Interviewer: The target is a carboxypeptidase regulatory-like domain-containing protein from a Gemmatimonadota bacterium.

Target sequence: MSSCRLSGVVRDPSGSPVRSALVVLLPTGVGTVTGVGGEFALHLPPGRFRLQVQAAGYKWEESEELHLSRGAVVRQEIVLTPRHPAANLRPWRERLGPRASLR

Starting minibinder: QTPRERFVEYVLRFSKAALEIEKEILEEVRGDREEVEKNLRDLRKQRGFLRNFAKLVPDEKQREEVLQLAREYGELIDEYAQ

Modelled complex:
């Protein structure tokens, strides 16, 4: 019964997908996680939102304010920059285990 | 379990894993004040996120778990702050 669809992809600067990234809608505090292709999707009511995207070993990203009208279909592409060029990111992703069943 | 409760559970798992990784990074860069300070900034951001996120968690038990995790972030911050 949501009247809007928000989707997107989270990538690193090389274009590789960032899986298991946390995608939080503010100010509501609902959200989802990215899949193996870095993809995410949310169904939500119309409103004004801001995306906050987090992944271990990466700097946070916050979007500009998004204005979702009834029936809107919006895509966002988000690039996360690593905090450490030599960061060991693989154990972090494996620690989270399989993708959560949040979607 | 509701979708909201599942998302909160993932936020907790994500933040717990991130905390453990930050402990490893801080120990590794302990002798480099600039790197320590960069990581403390990130830890403070995550602690702030958890405290604000807790206000949006309807279930009291989960809310307390989020707040407890924020306190654990604070303990790590205090350990490495000058």
């Amino acid at each position: 019964m949501s009247s809007c669809r928000l989707s997107g992809v989270v990538r690193d600067p090389s274009g590789s997908p960032v899986r298991s990234a946390l995608v939080v809608l503010l100010p509501t505090g609902v959200g989802t996680v990215t899949g193996v292709g870095g993809e995410f999707a949310l169904h939500l009511p119309p409103g004004r939102f801001r995306l906050q995207v987090q992944a271990a070993g990466y700097k946070w990203e916050e979007s500009e304010e998004l204005h979702l009208s009834r029936g809107a279909v919006v895509r966002q592409e988000i690039v996360l920059t690593p905090r450490h060029p030599a960061a060991n990111l693989r154990p972090w992703r494996e620690r989270l285990g399989p993708r959560a069943s949040l979607r | 379990q509701t979708p909201r409760e599942r998302f909160v559970e993932y936020v907790l798992r994500f933040s717990k894993a991130a905390l453990e990784i930050e402990k490893e990074i801080l120990e590794e860069v302990r002798g480099d004040r600039e790197e320590v300070e960069k990581n403390l900034r990130d830890l403070r951001k995550q602690r702030g996120f958890l405290r604000n996120f807790a206000k949006l968690v309807p279930d009291e038990k989960q809310r307390e778990e989020v707040l407890q995790l924020a306190r654990e972030y604070g303990e790590l911050i205090d350990e490495y702050a000058q």

Designer: All structures and changes in binding here are computed, not measured.

Interviewer: Round one is Y10W/E20F/L56Y. In the binder's first helix, Tyr10 hydrogen-bonds to target Ser20's backbone and touches Leu22, Val33 and Leu102, while Glu20 grazes target Arg95. Second-helix Leu56 meets target Gly29. Is the variant a poorer binder?

Designer: Yes, predicted poorer. Trp10 keeps only target Val33, and Phe20 finds no partner. Those losses may outweigh Tyr56's new hydrogen bond to target Pro27's backbone.

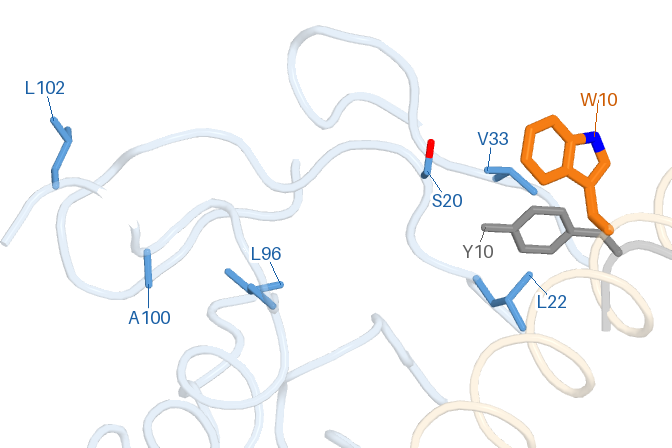
Y10W near target Ser20, Leu22 and Val33, with the old side chain gray, the new orange and the target blue. In every panel, a dashed line is a polar contact in that particular model; some don't hold up in repeat predictions, and the text doesn't count them.

Interviewer: Next, R6M/F14H/A18Q, all in the first helix. Arg6 touches target Leu102, Phe14 target Leu22, Gln54, Ala55 and Leu96, and Ala18 target Trp92. Does this hurt binding?

Designer: No, predicted binding is essentially unchanged. His14 hydrogen-bonds to target Gln54 and Gln18 to target Gly57's backbone, perhaps offsetting the lost packing. The starting design stays.

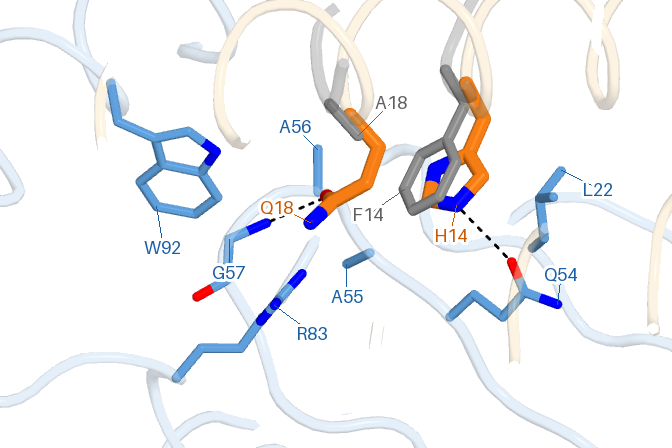
F14H and A18Q near target Gln54, Ala56 and Gly57.

Interviewer: What about R13E/F14H/D42E? Besides Phe14, that changes Arg13, which brushes target Pro98, and second-helix Asp42, salt-bridged to target Arg83. Worth it?

Designer: Probably, as a gain is predicted, making this the working design. His14 again bonds to target Gln54, and Glu42 keeps the bridge. Glu13 has no steady partner, but its charge may suit this arginine-rich target. Credit can't be separated.

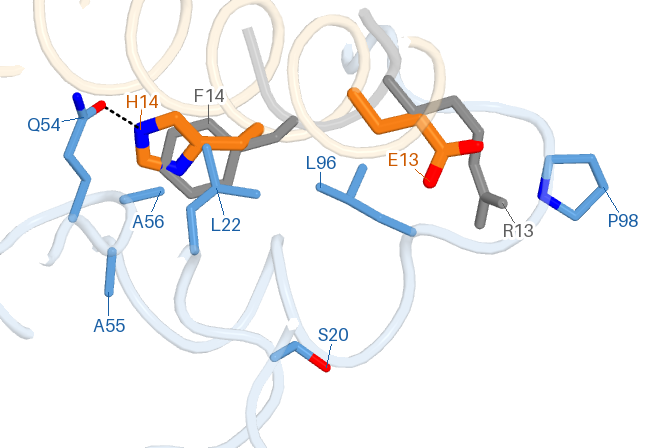
F14H and R13E near target Leu22, Gln54 and Pro98.

Interviewer: Take F7Q/Y10F/A18M. First-helix Phe7 covers the target's strand residues Leu22, Val24 and Val30 through Thr32. Tyr10 touches target Val33, and Ala18 target Ala56. Better, worse or the same?

Designer: Much worse, by prediction. Met18 retains its contact, but Gln7 holds only target Val30 and Phe10 hardly reaches the target. A polar, flexible glutamine probably can't replace a broad ring there.

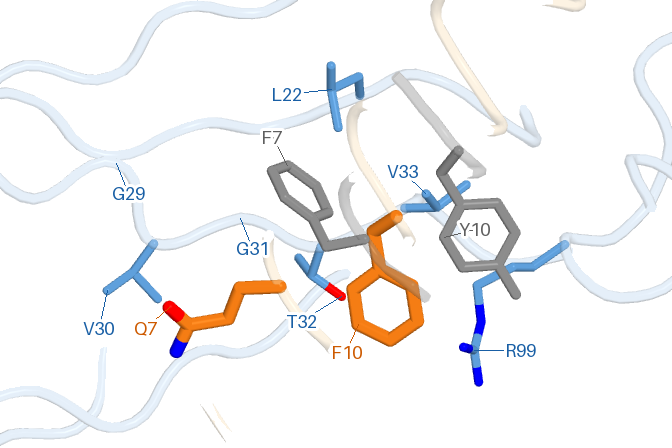
F7Q and Y10F near target Leu22, Val30 and Val33.

Interviewer: F7H/F49M/L56Q changes that same ring, plus second-helix Phe49, against target Val24, Gln52 and Trp60, and Leu56, skimming target Pro27 through Gly29. What is the expected outcome?

Designer: Likely severely impaired. The binder shifts, and His7 and Met49 both miss target Val24. Uncovering that hydrophobic surface may cost more than Gln56 gains at target Leu26 and Pro27.

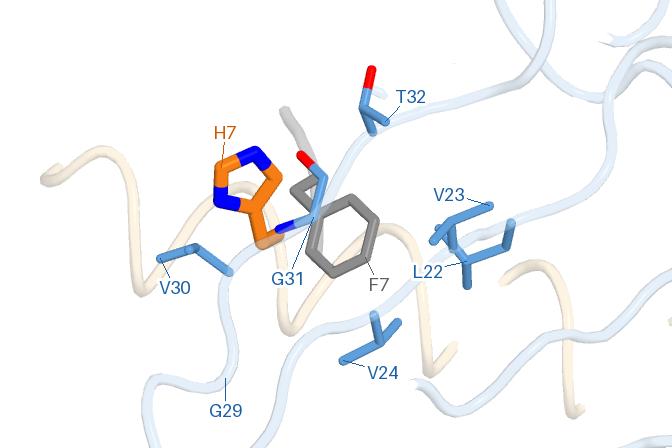
F7H near target Leu22, Val24, Val30 and Gly31.

Interviewer: In A17L/I21F/E24W, first-helix Ala17 and Ile21 both touch target Trp92, Ile21 also meets target Ala56 and Gly57, and Glu24 is free. Favourable or unfavourable?

Designer: Neither; the prediction is neutral, so the working design stands. All the larger side chains contact target Trp92, and Leu17 reaches target Leu96. The contacts don't explain why nothing is gained.

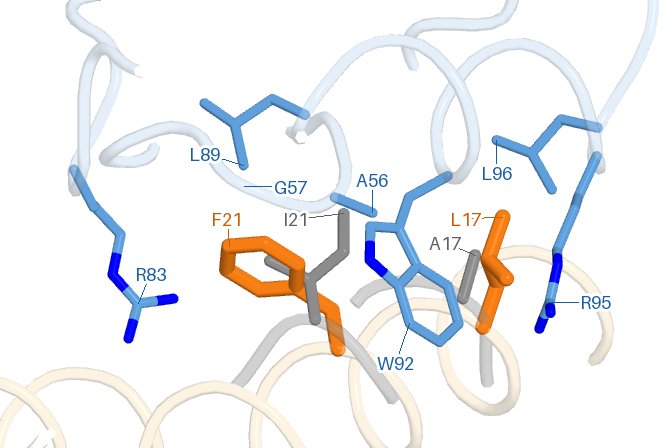
I21F and A17L near target Ala56, Trp92 and Leu96.

Interviewer: F7L/I25S replaces Phe7 on the target's strands and first-helix Ile25 against target His84. Is this a poorer binder?

Designer: Yes, in the model. Leu7 keeps only target Val30 and Gly31, and Ser25 loses contact. Hydrophobicity alone may be insufficient at binder position 7, though the serine could share the blame.

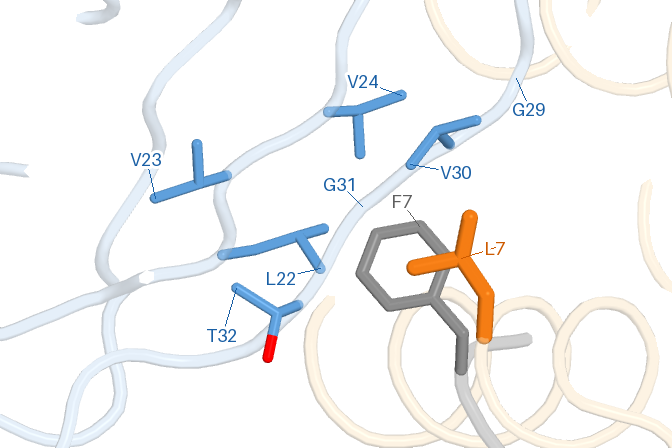
F7L near target Leu22, Val30 and Gly31.

Interviewer: With E42D/Q46E, Glu42 starts out paired with target Arg83, and second-helix Gln46 hydrogen-bonded to target Gln54. Does this hurt?

Designer: Yes, predicted binding falls sharply. Asp42 keeps the bridge, but the binder shifts, and both Glu46 and His14 lack their bonds to target Gln54. I suspect Q46E, since glutamate lacks the amide's hydrogen-bond donor.

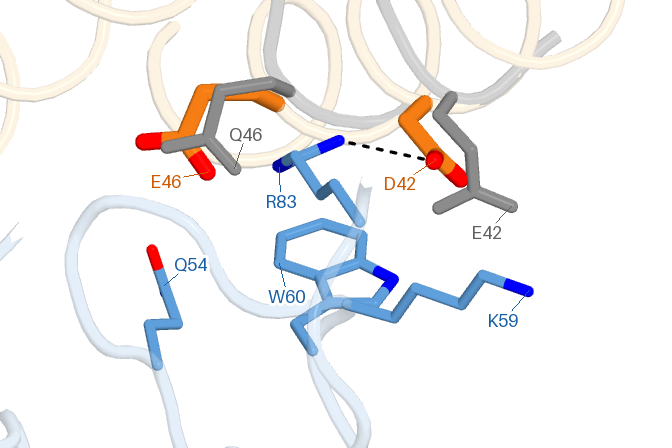
E42D and Q46E near target Gln54, Trp60 and Arg83.

Interviewer: Consider I21V/F53Y. Ile21 lies against target Ala56, Gly57 and Trp92, and second-helix Phe53 against target Gly29. Worth it?

Designer: Probably; binding is predicted to rise, and both mutations join the working design. Val21 only grazes its neighbours, while Tyr53 keeps its packing and hydrogen-bonds to target Gly29's backbone. That hydroxyl plausibly helps, as glycine leaves its backbone accessible.

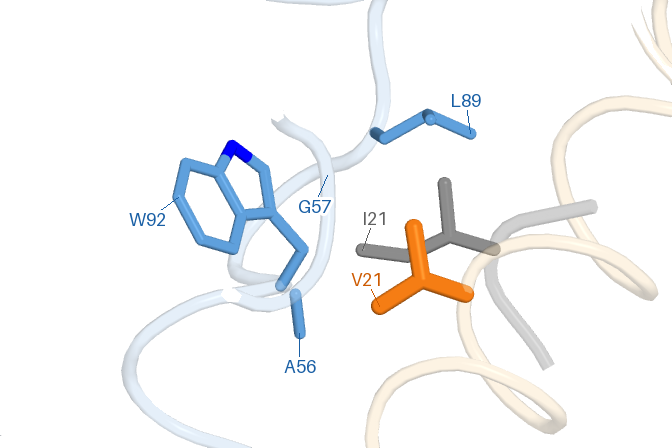
I21V near target Ala56, Gly57 and Trp92.

Interviewer: Now Y10L/E28F/K45Y. Tyr10 touches target Val33 and Leu102, first-helix Glu28 is free, and second-helix Lys45 lies on target Trp60. Better, worse or the same?

Designer: Predicted worse. Phe28 gains target His84 and Tyr45 keeps target Trp60, but binder Phe49 loses that tryptophan and Leu10 makes only faint contact. Either loss could matter.

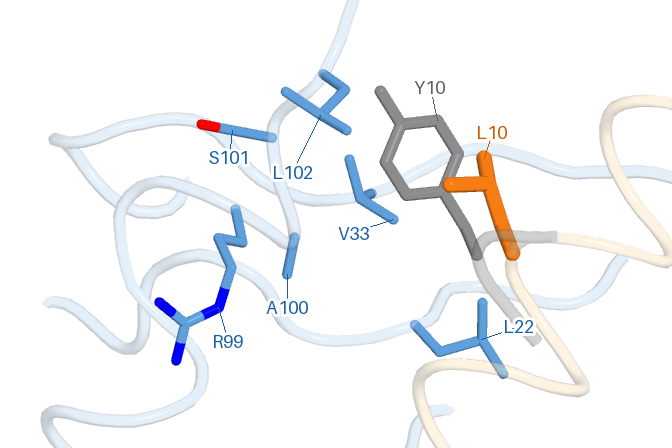
Y10L near target Leu22, Val33 and Leu102.

Interviewer: Y10F/V11W/H14Y changes Tyr10 again, with its helix neighbours Val11 and His14, both on target Leu22. What should we expect?

Designer: Likely a large loss. Phe10 packs more widely, Trp11 keeps target Leu22, and Tyr14 hydrogen-bonds to the target's backbone. Yet binder Phe7 loses target Val24 and Thr32, suggesting that the added bulk displaces existing packing.

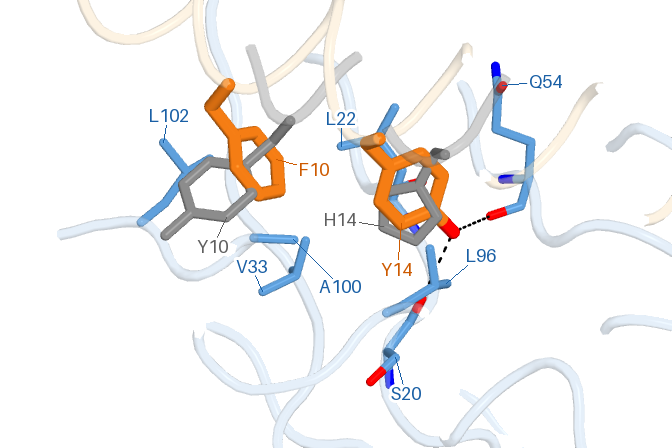
H14Y and Y10F near target Ser20, Leu22, Val33 and Gln54.

Interviewer: For F7P/E28Q/E35D, Phe7 spans the target's strands, Glu28 is free, and second-helix Glu35 brushes target His84. Favourable or unfavourable?

Designer: Strongly unfavourable in the prediction. Asp35 bonds to target His84 and Gln28 stays free, but Pro7 retains only target Val30 and the binder moves. Proline removes the ring's coverage and may distort the helix.

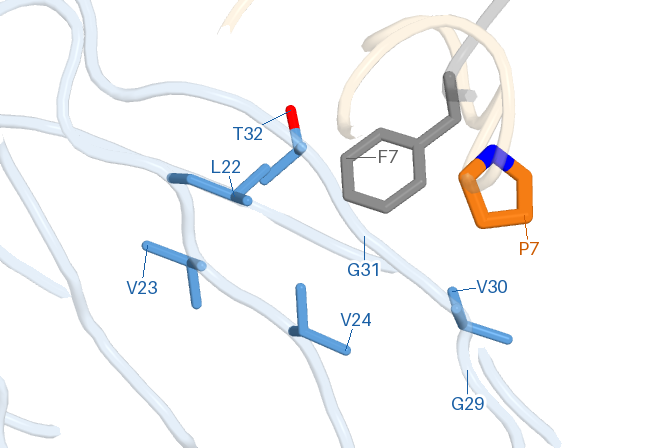
F7P near target Leu22, Val24 and Val30.

Interviewer: Next is R4L/V21T/E24R. First-helix Arg4 bonds to target Thr28's backbone and touches Val30. Val21 grazes target Ala56, Gly57 and Trp92, and Glu24 now salt-bridges target Arg95. A poorer binder?

Designer: No, a predicted equivalent, and it isn't kept. Leu4 touches target Val30 and Thr21 target Ala56. Arg24 faces a like charge and binder Gln46 loses its hydrogen bond, so the contacts leave this tolerance unexplained.

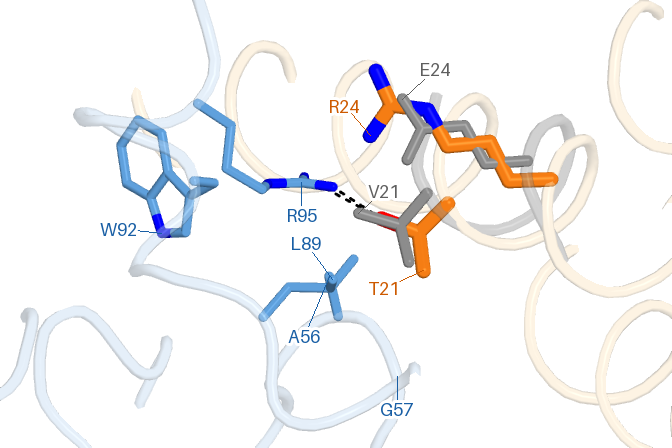
V21T and E24R near target Ala56, Trp92 and Arg95.

Interviewer: E24G/Q46T replaces Glu24, paired with target Arg95, and Gln46, bonded to target Gln54. Does it hurt?

Designer: Yes, badly, according to the model. Gly24 loses contact, and the shorter Thr46 bonds to target Trp60 instead. Both original interactions also vanished last round without penalty, so glycine weakening the helix, or threonine fitting poorly, may matter more.

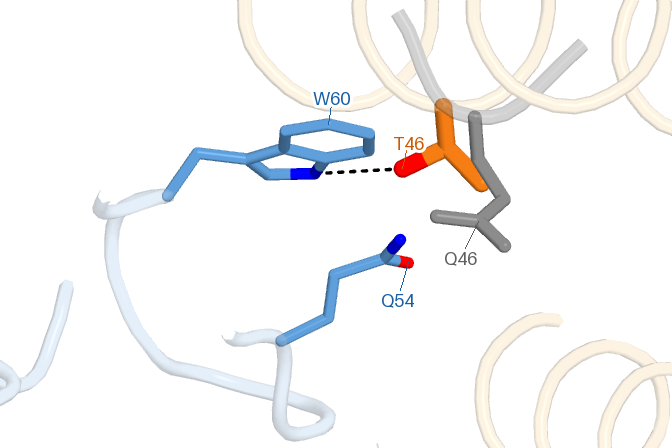
Q46T near target Gln54 and Trp60.

Interviewer: How about H14M/E24Q/Y53N? His14 touches target Leu22, Glu24 pairs with target Arg95, and Tyr53 packs and bonds at target Gly29. Worth it?

Designer: Probably not; a steep fall is predicted. Met14 adds packing, but Gln24 has no partner and Asn53 scarcely reaches target Gly29. Asparagine is probably too short to replace tyrosine.

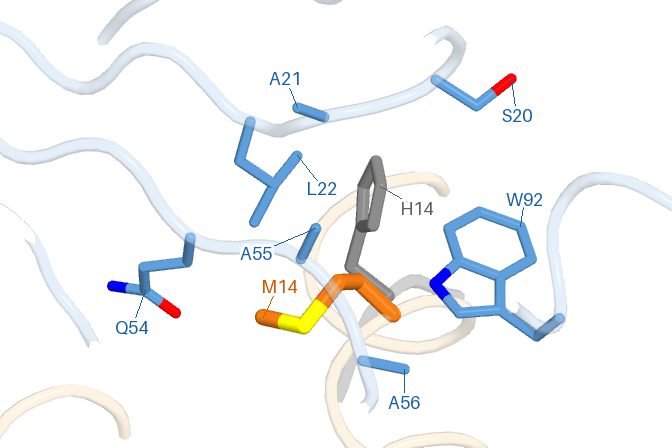
H14M near target Leu22, Gln54, Ala55 and Trp92.

Interviewer: F7H/E35D/E42I alters Phe7 on the target's strands, Glu35 near target His84, and Glu42 against target Arg83. Better, worse or the same?

Designer: Predicted far worse, with the binder displaced. Ile42 still touches target Arg83, while Asp35 touches nothing steadily. His7 bonds to target Gly31's backbone, which apparently can't compensate for losing Leu22 and Val24.

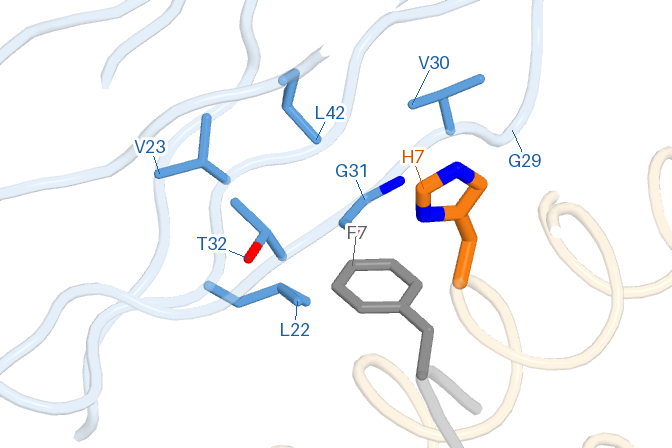
F7H near target Leu22, Val30 and Gly31.

Interviewer: Take R4F/N39Q/V66L. Arg4 contacts target Thr28 and Val30, while second-helix Asn39 and third-helix Val66 have no steady target partner. What is the expected outcome?

Designer: Likely improved, and all are kept. Phe4 rests on target Val30, and the longer Gln39 hydrogen-bonds to target Arg83's backbone. Either could help, and Leu66, away from the target, might affect the fold.

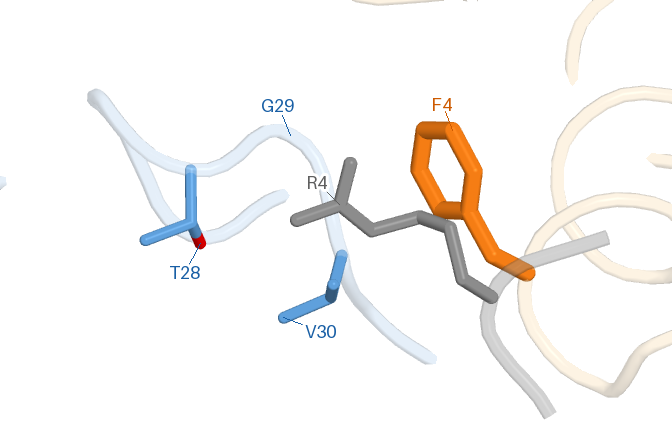
R4F near target Thr28, Gly29 and Val30.

Interviewer: Which design is best overall?

Designer: That one, carrying R4F/R13E/F14H/I21V/N39Q/D42E/F53Y/V66L. It is predicted to bind far better than the start, with a confidently modelled interface.

Final sequence: QTPFERFVEYVLEHSKAALEVEKEILEEVRGDREEVEKQLRELRKQRGFLRNYAKLVPDEKQREELLQLAREYGELIDEYAQ

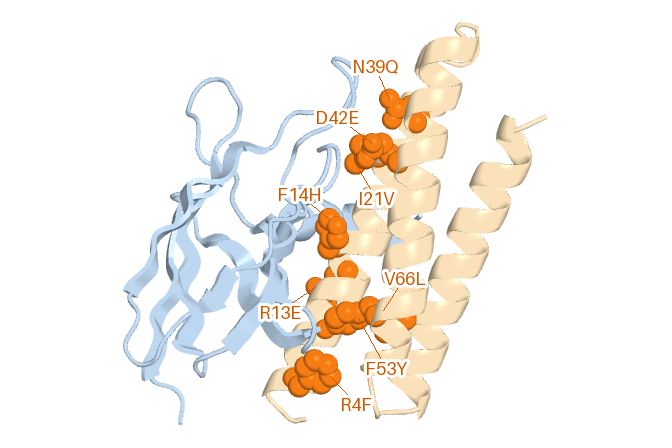
The final complex, target pale blue and binder pale orange, with side chains that differ from the start as orange spheres.

Interviewer: What does this target want from a binder?

Designer: The predictions favour a broad hydrophobic ring, binder Phe7, over target Leu22, Val24 and Val30 through Thr32. Beside it, they favour Tyr10 on target Val33 and compact Val11 on target Leu22. Binder His14 and Gln46 supply hydrogen bonds to target Gln54, and aromatic Phe49 covers target Trp60. Binder Tyr53 and Gln39 have the reach to bond to target backbone at Gly29 and Arg83, while acidic Glu22 and Glu42 sit by that arginine.

Mutations always came in groups, so individual roles remain inferences. Still, the predictions argue against replacing binder Phe7, Tyr10 or Gln46, shortening Tyr53, crowding positions 11 and 14, or putting proline or glycine in the first helix. Extra bulk around target Trp92 brings no predicted gain.